Q: What is the starting design, and how does it sit on its target?

A: It is a nanobody against an archaeal ChsH2 rubredoxin-like zinc ribbon domain-containing protein. All structures and rankings here come from computation, not measurement.

Q: These are the sequences, each numbered sequentially.

Target: MNFDTELENGNFIVAECKHCQKIVWPPSDFCNKCFRDVSWRKGAHEGKIIEFSRKNDSYFCLIEIEKSIRLIGKLSRGIPVEGQQVKIEKCGIENKNYNFEISLL

Nanobody: QVQLQESGGGLVQAGGSLRLSCVASGRTFGSDLTVWFRQAPGKERKFVAAIEGTELHYAESVKGRFTISRDNAKNTVHLQMNSLKPEDTAVYYCHSNDFSLMRQYWGKGTQVTVSS

The predicted pose of the binder on its target:
Amino acid sequence: MNFDTELENGNFIVAECKHCQKIVWPPSDFCNKCFRDVSWRKGAHEGKIIEFSRKNDSYFCLIEIEKSIRLIGKLSRGIPVEGQQVKIEKCGIENKNYNFEISLL
Amino acid sequence: QVQLQESGGGLVQAGGSLRLSCVASGRTFGSDLTVWFRQAPGKERKFVAAIEGTELHYAESVKGRFTISRDNAKNTVHLQMNSLKPEDTAVYYCHSNDFSLMRQYWGKGTQVTVSS
């Protein structure tokens, strides 16, 4: 299973080390601590806002998912607050960059 | 487009040596994590050696026999393999991480065959 291929198809997946059972982030086919294989599963789509900044009419939020994953999501509606719960609505790749759209819960 | 190309594999007698190279194009290795893996027929890929910055890591089965190194001027990571054994027979793959883009890359592999 390939992270980029799945993300392009709108599927957010995460790697877990088969040995130490920790989430491998950034995504990789091997754990960077154990160098053992990973298994892939659907990632949780709910997380919380760690911090945010505004650009034009949108907010870009650093969010934490499953305590270990940090990613930037674009919020097009509403005003974010630190610690607020969010949900990934869409994901993909645009101009070779990972792209996540989020909404407030 | 980022590509990794392994070279240096081949047929060698037990006790011999080979030097593998992994050349990157489309990006610079820098100090990012680069790992050699190997895969014998019908088996899962297994870790061989890794380099990240100045840190070196080796699988127990190759410690003292293999040495990983990086030549940034040539954008190349090497695996020097000494005292080769038949159980080292495998396809050897180079894997590189680009932590700034959160991407990973695999080479196509190079065959190493060690005859007794």
């Amino acid at each position: 299973m390939n992270f980029d291929t799945e993300l392009e198809n709108g599927n957010f997946i995460v790697a877990e080390c088969k040995h130490c059972q920790k989430i491998v982030w950034p995504p990789s086919d091997f754990c960077n601590k154990c160098f053992r294989d990973v298994s892939w599963r659907k990632g949780a789509h709910e997380g919380k806002i760690i911090e945010f900044s505004r650009k034009n009419d949108s907010y870009f939020c650093l969010i934490e998912i499953e305590k270990s994953i940090r990613l930037i999501g674009k919020l097009s509606r509403g005003i974010p607050v630190e610690g607020q719960q969010v949900k990934i609505e869409k994901c993909g790749i645009e101009n070779k960059n990972y792209n996540f759209e989020i909404s407030l819960l | 487009q980022v590509q990794l190309q392994e070279s240096g594999g081949g047929l060698v007698q037990a006790g011999g040596s080979l030097r593998l190279s992994c050349v990157a194009s489309g990006r610079t290795f820098g100090s990012d994590l680069t790992v050699w893996f190997r895969q014998a027929p019908g088996k899962e890929r297994k870790f061989v050696a890794a380099i990240e910055g100045t840190e070196l890591h080796y699988a127990e089965s190759v410690k003292g026999r293999f040495t990983i190194s990086r030549d940034n001027a040539k954008n190349t990571v090497h695996l020097q393999m000494n005292s080769l054994k038949p159980e080292d027979t495998a396809v050897y793959y180079c894997h590189s991480n680009d932590f700034s883009l959160m991407r990973q890359y695999w080479g196509k592999g190079t065959q190493v065959t060690v005859s007794s």

Which residues meet?

A: The binder's CDR3 lies along the target's W25–D29 loop and reaches its D4, K96 and Y98. Binder F37, R45 and W106 surround target F30, while binder L33, V35, F47, A50 and H57 gather around target F35.

Q: How does M102Q is written M102→Q, paired with Q104→E in CDR3, fare?

A: It ranks lower, with no reliable placement. Originally, M102 rests against target W25, P26 and Y98, and Q104 hydrogen-bonds to target D29. Polarity on that hydrophobic patch or an acid beside D29 could each be responsible.

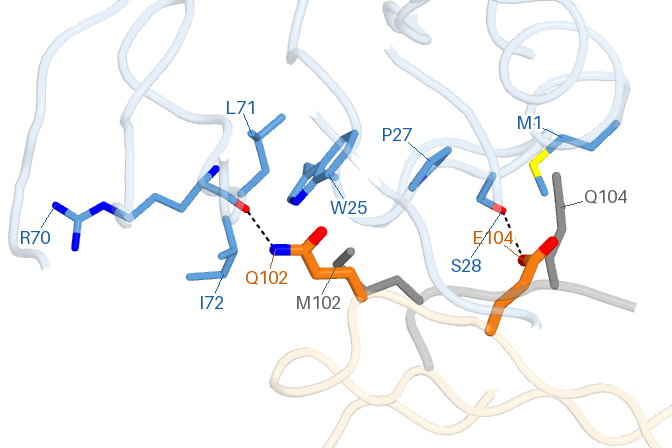
M102→Q + Q104→E near target W25, S28 and R70, with old side chains gray, new ones orange and target residues blue. Here and below, any dashes link polar atoms that lie close in one sampled model; the text counts only contacts that most of the models share.

Q: What about R103→E, also in CDR3?

A: This candidate ranks far lower and cannot be placed confidently. R103 forms a salt bridge with target D4, hydrogen-bonds to the target's K96 backbone and leans on its Y98. Reversing the charge probably turns attraction into repulsion.

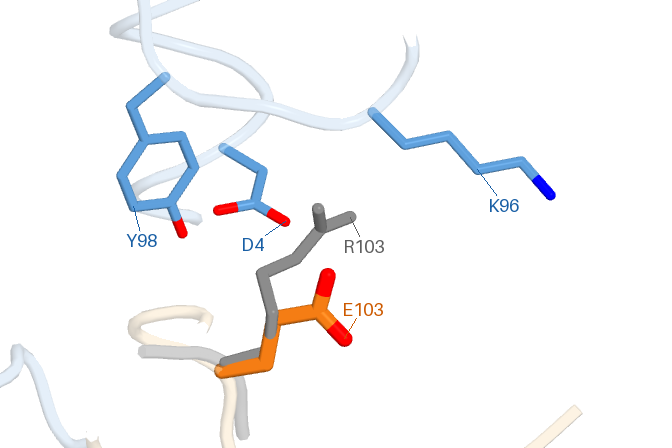
R103→E with target D4, K96 and Y98.

Q: And Q104→H?

A: Far lower, with an uncertain binding geometry. Glutamine hydrogen-bonds to both the backbone and side chain of target D29, an arrangement histidine's rigid ring may be unable to copy.

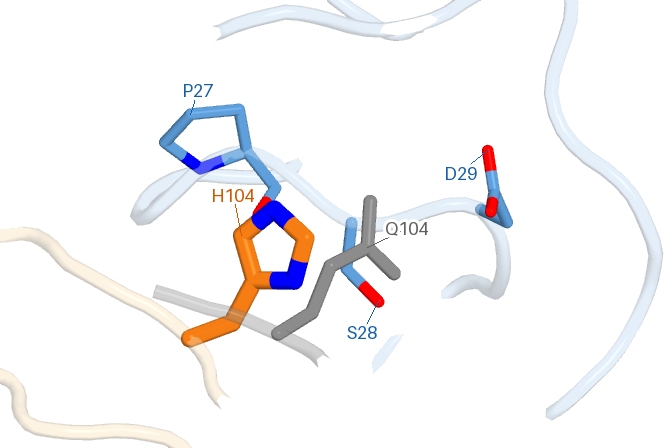
Q104→H beside target P27, S28 and D29.

Q: What comes of H57→T + M102→P?

A: The rank is about level with the baseline, the best design so far. In CDR2, threonine touches target F35 as histidine does. Proline keeps target W25 and P26 and adds P27, perhaps offsetting its lost packing and backbone hydrogen bond with target Y98. The substitutions are not carried forward.

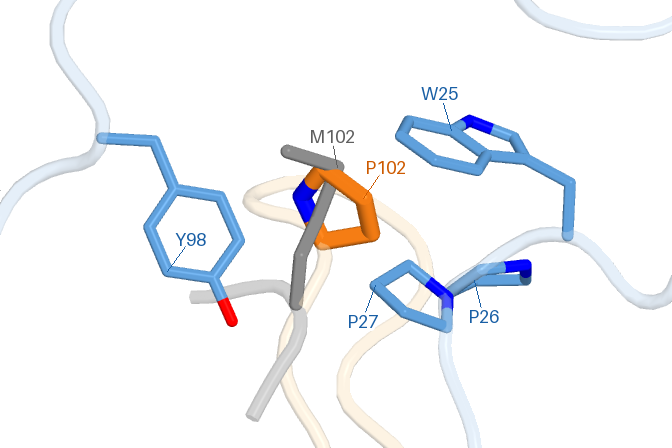
M102→P among target W25, P26, P27 and Y98.

Q: How about M102→L + R103→K?

A: The pair ranks higher and becomes the baseline. Leucine preserves methionine's contacts, and lysine preserves arginine's, including the salt bridge to target D4. Unchanged contacts do not explain the gain, and neither substitution can take the credit alone.

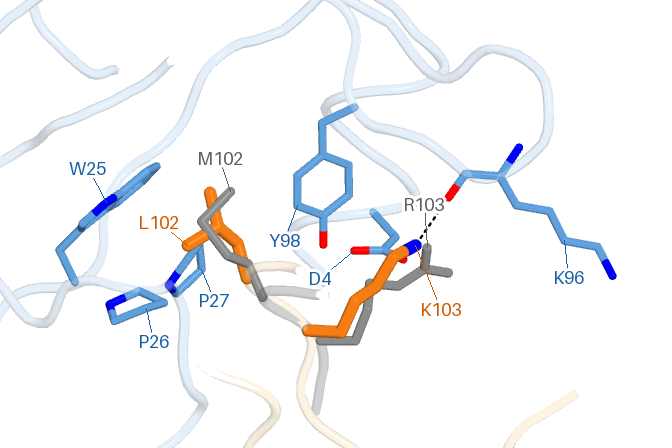
M102→L + R103→K with target D4, W25, P26, K96 and Y98.

Q: What does N97→Y do in CDR3?

A: It ranks far lower, and the predicted arrangement is unreliable. Asparagine only grazes target P27, S28 and F30, but the gap may be too small for tyrosine.

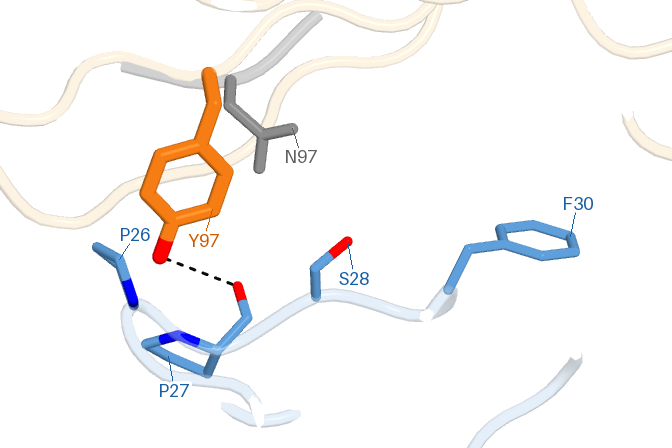
N97→Y near target P26, P27, S28 and F30.

Q: Where does F99→L + Q104→H land?

A: Far lower than the baseline, with no trustworthy placement. The substitutions replace F99's ring against target P26 and Q104's hydrogen-bonding amide at target D29. Since Q104→H is already costly alone, this says little about leucine.

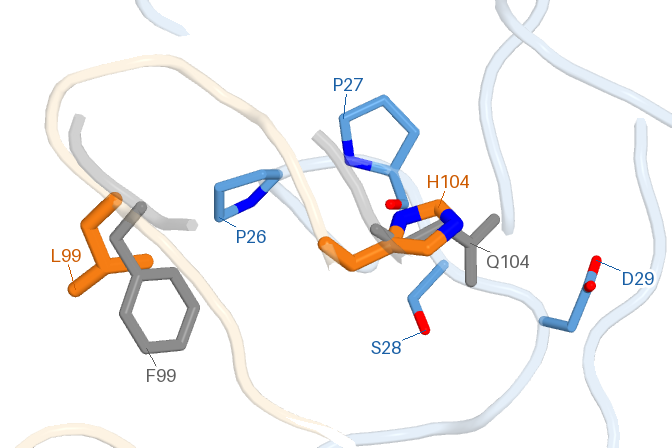
F99→L + Q104→H along target P26 through D29.

Q: And N97→L?

A: This ranks higher and joins the baseline. Where asparagine hardly makes contact, leucine settles against target P26. That nonpolar packing plausibly outweighs the loss of binder K103's hydrogen bond to the target's K96 backbone.

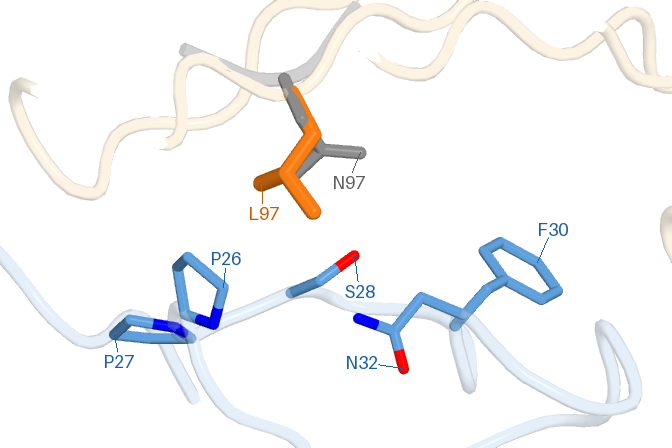
N97→L near target P26, P27, F30 and N32.

Q: What happens with L101→F + Q104→K in CDR3?

A: The candidate ranks far lower, without a dependable orientation. L101 only brushes target Y98, whereas Q104 bonds to target D29. Lysine complements that acid's charge but cannot accept hydrogen bonds as an amide can. This may matter, though phenylalanine could share the blame.

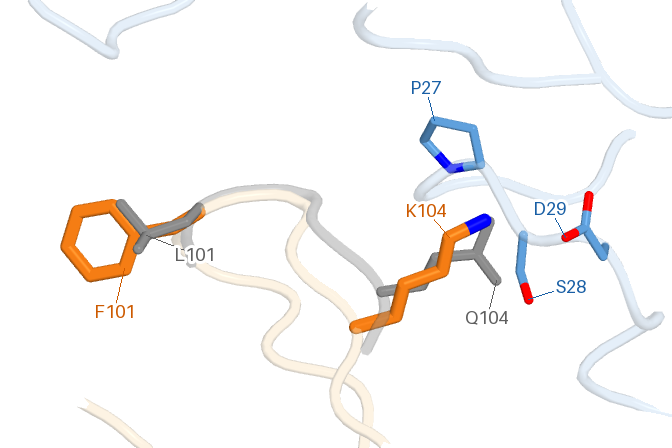
L101→F + Q104→K with target P27, S28 and D29.

Q: How does L102→R compare?

A: It ranks far lower. Arginine retains contact with target W25 and P26 and the backbone bond to target Y98, but stops packing against Y98. A positive charge probably suits this hydrophobic patch poorly, especially near target R70.

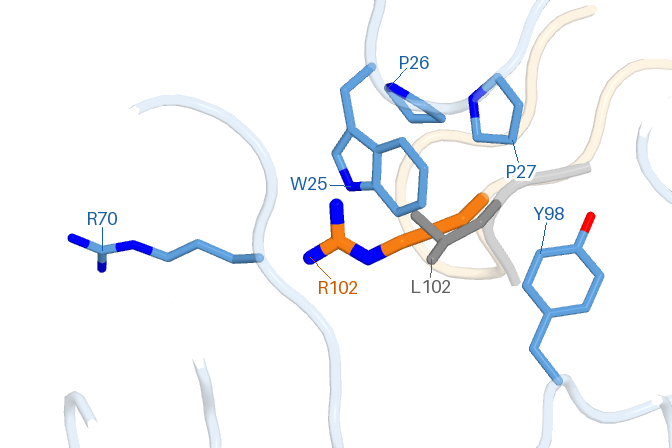
L102→R among target W25, P26, R70 and Y98.

Q: And L102→F?

A: Lower than the baseline. The ring reaches target R70 and L71 but gives up target Y98. Binder H95 and K103 gain hydrogen bonds, yet K103 loses its salt bridge and L97 leaves target P26, suggesting that the bulk shifts the loop.

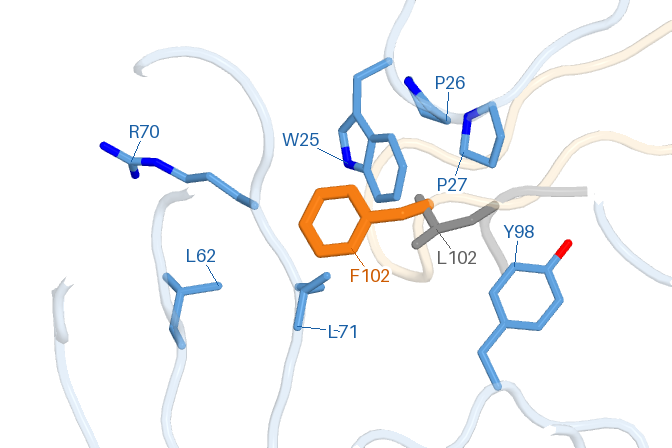
L102→F among target W25, R70, L71 and Y98.

Q: What about L33→F in CDR1?

A: It ranks lower. Leucine touches target N32 and F35, while phenylalanine keeps only N32, and binder V35 also parts from F35. The larger ring may disturb the packing nearby.

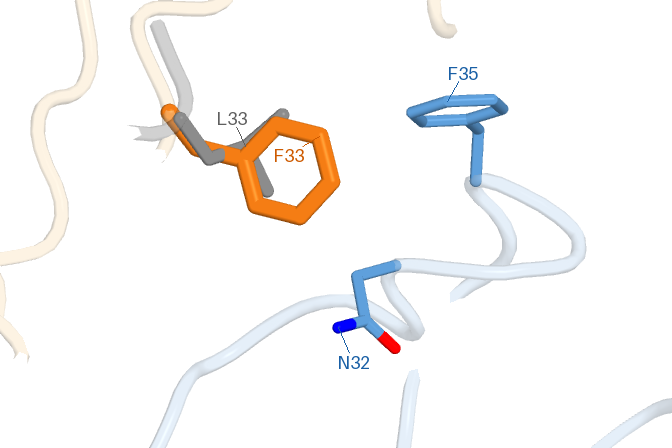
L33→F beside target N32 and F35.

Q: How does L102→I do?

A: Isoleucine ranks lower. It keeps leucine's contacts and adds target P27, while binder H95 gains a hydrogen bond to target S28. However, binder Q104 stops packing against target D29, so branching nearer the backbone may unsettle the neighboring fit.

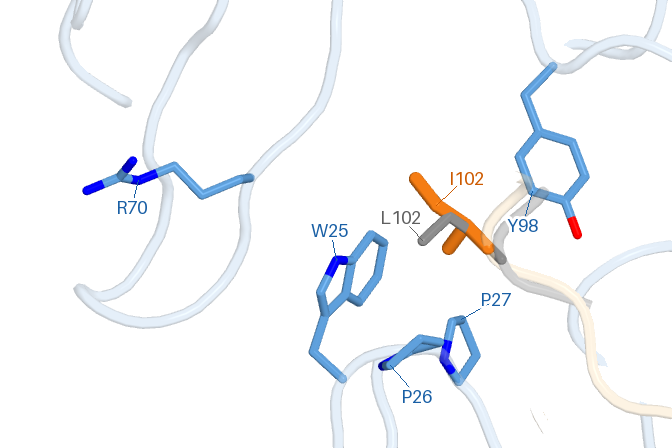
L102→I among target W25, P26, P27 and Y98.

Q: And L102→W?

A: This also ranks lower. Tryptophan keeps the backbone bond to target Y98 but trades packing there for target R70 and L71. As with phenylalanine, extra reach apparently does not compensate.

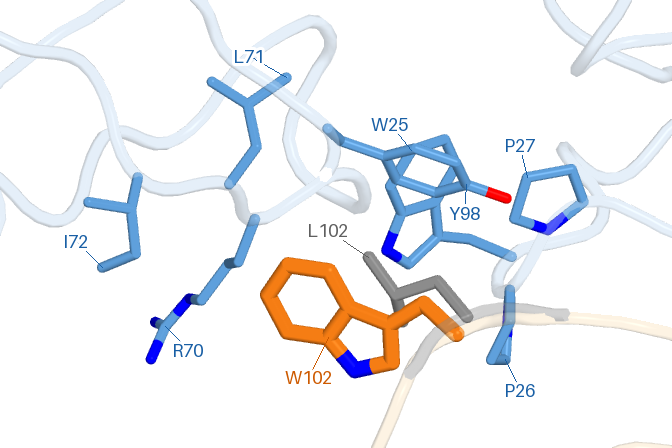
L102→W among target W25, R70, L71 and Y98.

Q: What is the result of L97→I + L102→I?

A: It ranks far lower. I97 still touches target P26, but I102 loses target Y98, and binder Q104 loses its hydrogen bond to the target's D29 side chain. The drop exceeds that of L102→I alone, so shape at 97 seems to matter too.

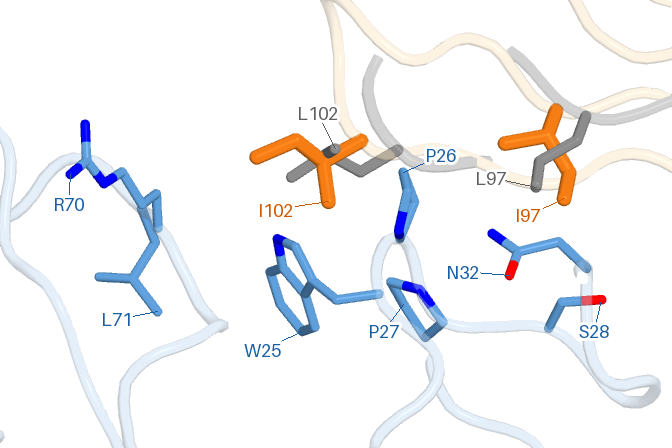
L97→I + L102→I near target W25, P26, P27 and N32.

Q: What about L101→E?

A: The rank is essentially unchanged, and the baseline stays. Both side chains merely skim target Y98, which probably explains why a charge is tolerated here.

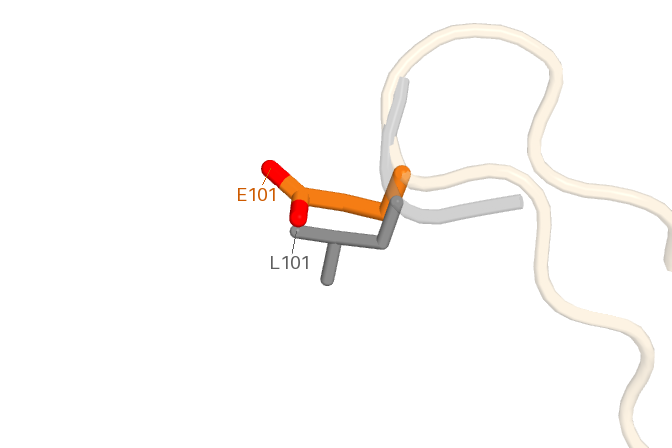
L101→E, with no target residue close enough to draw.

Q: And F99→Y + Q104→E?

A: Together they rank lower. Tyrosine keeps the contact with target P26. Glutamate bonds to target S28 instead of D29, whose negative charge remains close. Binder W106 also loses its bond to D29, and L97 slips off P26. Repulsion is a likely cause, though tyrosine's effect is not isolated.

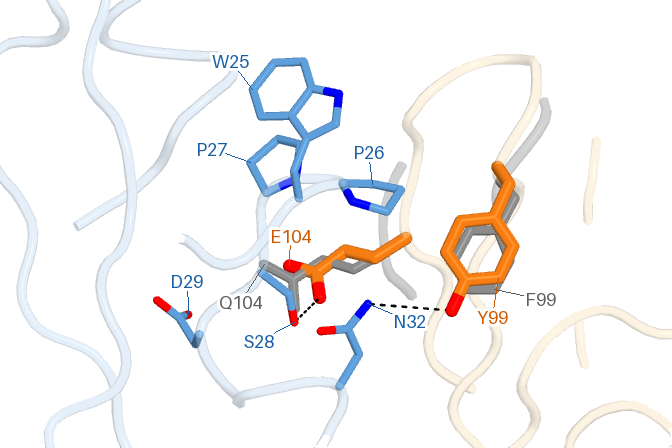
F99→Y + Q104→E near target P26, S28 and D29.

Q: How does L33→Q fare?

A: It ranks higher and is carried into the baseline. Glutamine gives up leucine's contact with target F35 but stays against target N32 and hydrogen-bonds to its backbone. That polar link, unavailable to leucine or phenylalanine side chains, probably explains the gain.

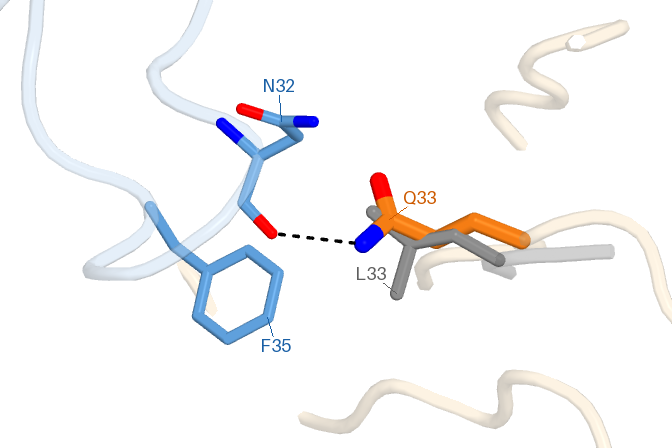
L33→Q beside target N32 and F35.

Q: And L97→Y?

A: Far lower. Leucine now touches target P26 and N32; tyrosine keeps P26, leaves N32, and packs and hydrogen-bonds with target P27. Target F30 loses binder R45 and meets binder V35 and H95 instead. Despite the added contacts, the ring appears to force a less favorable seating.

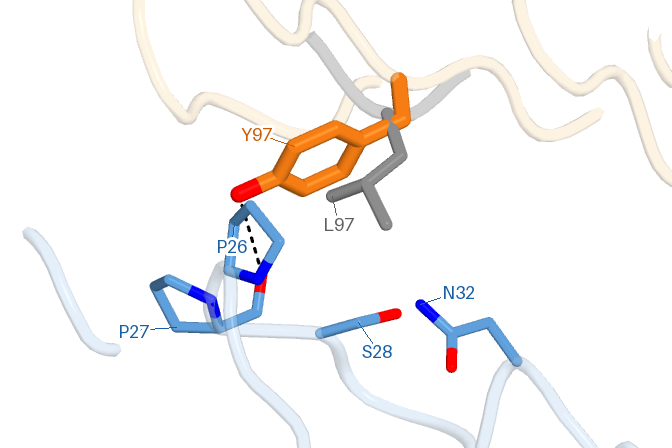
L97→Y among target P26, P27, S28 and N32.

Q: Which design is best overall?

A: The one carrying L33→Q + N97→L + M102→L + R103→K. It ranks far higher than the start, with moderate confidence in its predicted interface, where binder K103 again bonds to the target's K96 backbone.

Final sequence: QVQLQESGGGLVQAGGSLRLSCVASGRTFGSDQTVWFRQAPGKERKFVAAIEGTELHYAESVKGRFTISRDNAKNTVHLQMNSLKPEDTAVYYCHSLDFSLLKQYWGKGTQVTVSS

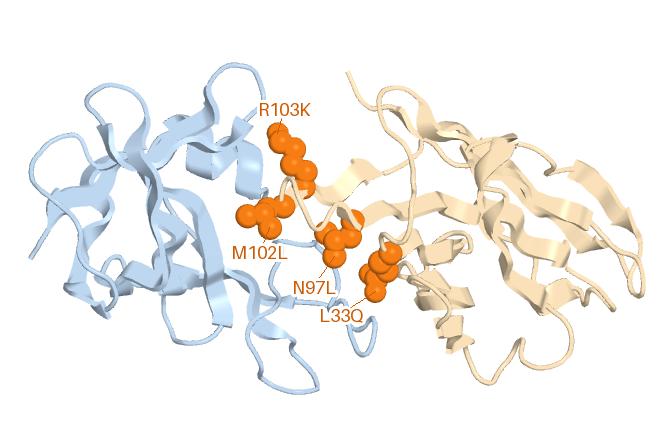
The final complex, with the target pale blue, the binder pale orange and side chains that differ from the start as orange spheres.

Q: What does this target want from a binder?

A: The predictions favor leucine at binder 97 and 102, fitting around target P26, with 102 also reaching target W25 and Y98. They favor a positive side chain at 103 for target D4, and glutamines at 104 and 33 to hydrogen-bond with target D29 and N32. Binder F99 and the framework and CDR2 packing around target F30 and F35 complete the interface, though their individual importance is not established. Binder 101 has some freedom.

They disfavor tyrosine at 97, phenylalanine at 33, an acid at 103, and aromatic rings, arginine or isoleucine at 102. Every candidate replacing Q104 ranks lower. Well-matched shape and chemistry appear to count for more here than extra contacts.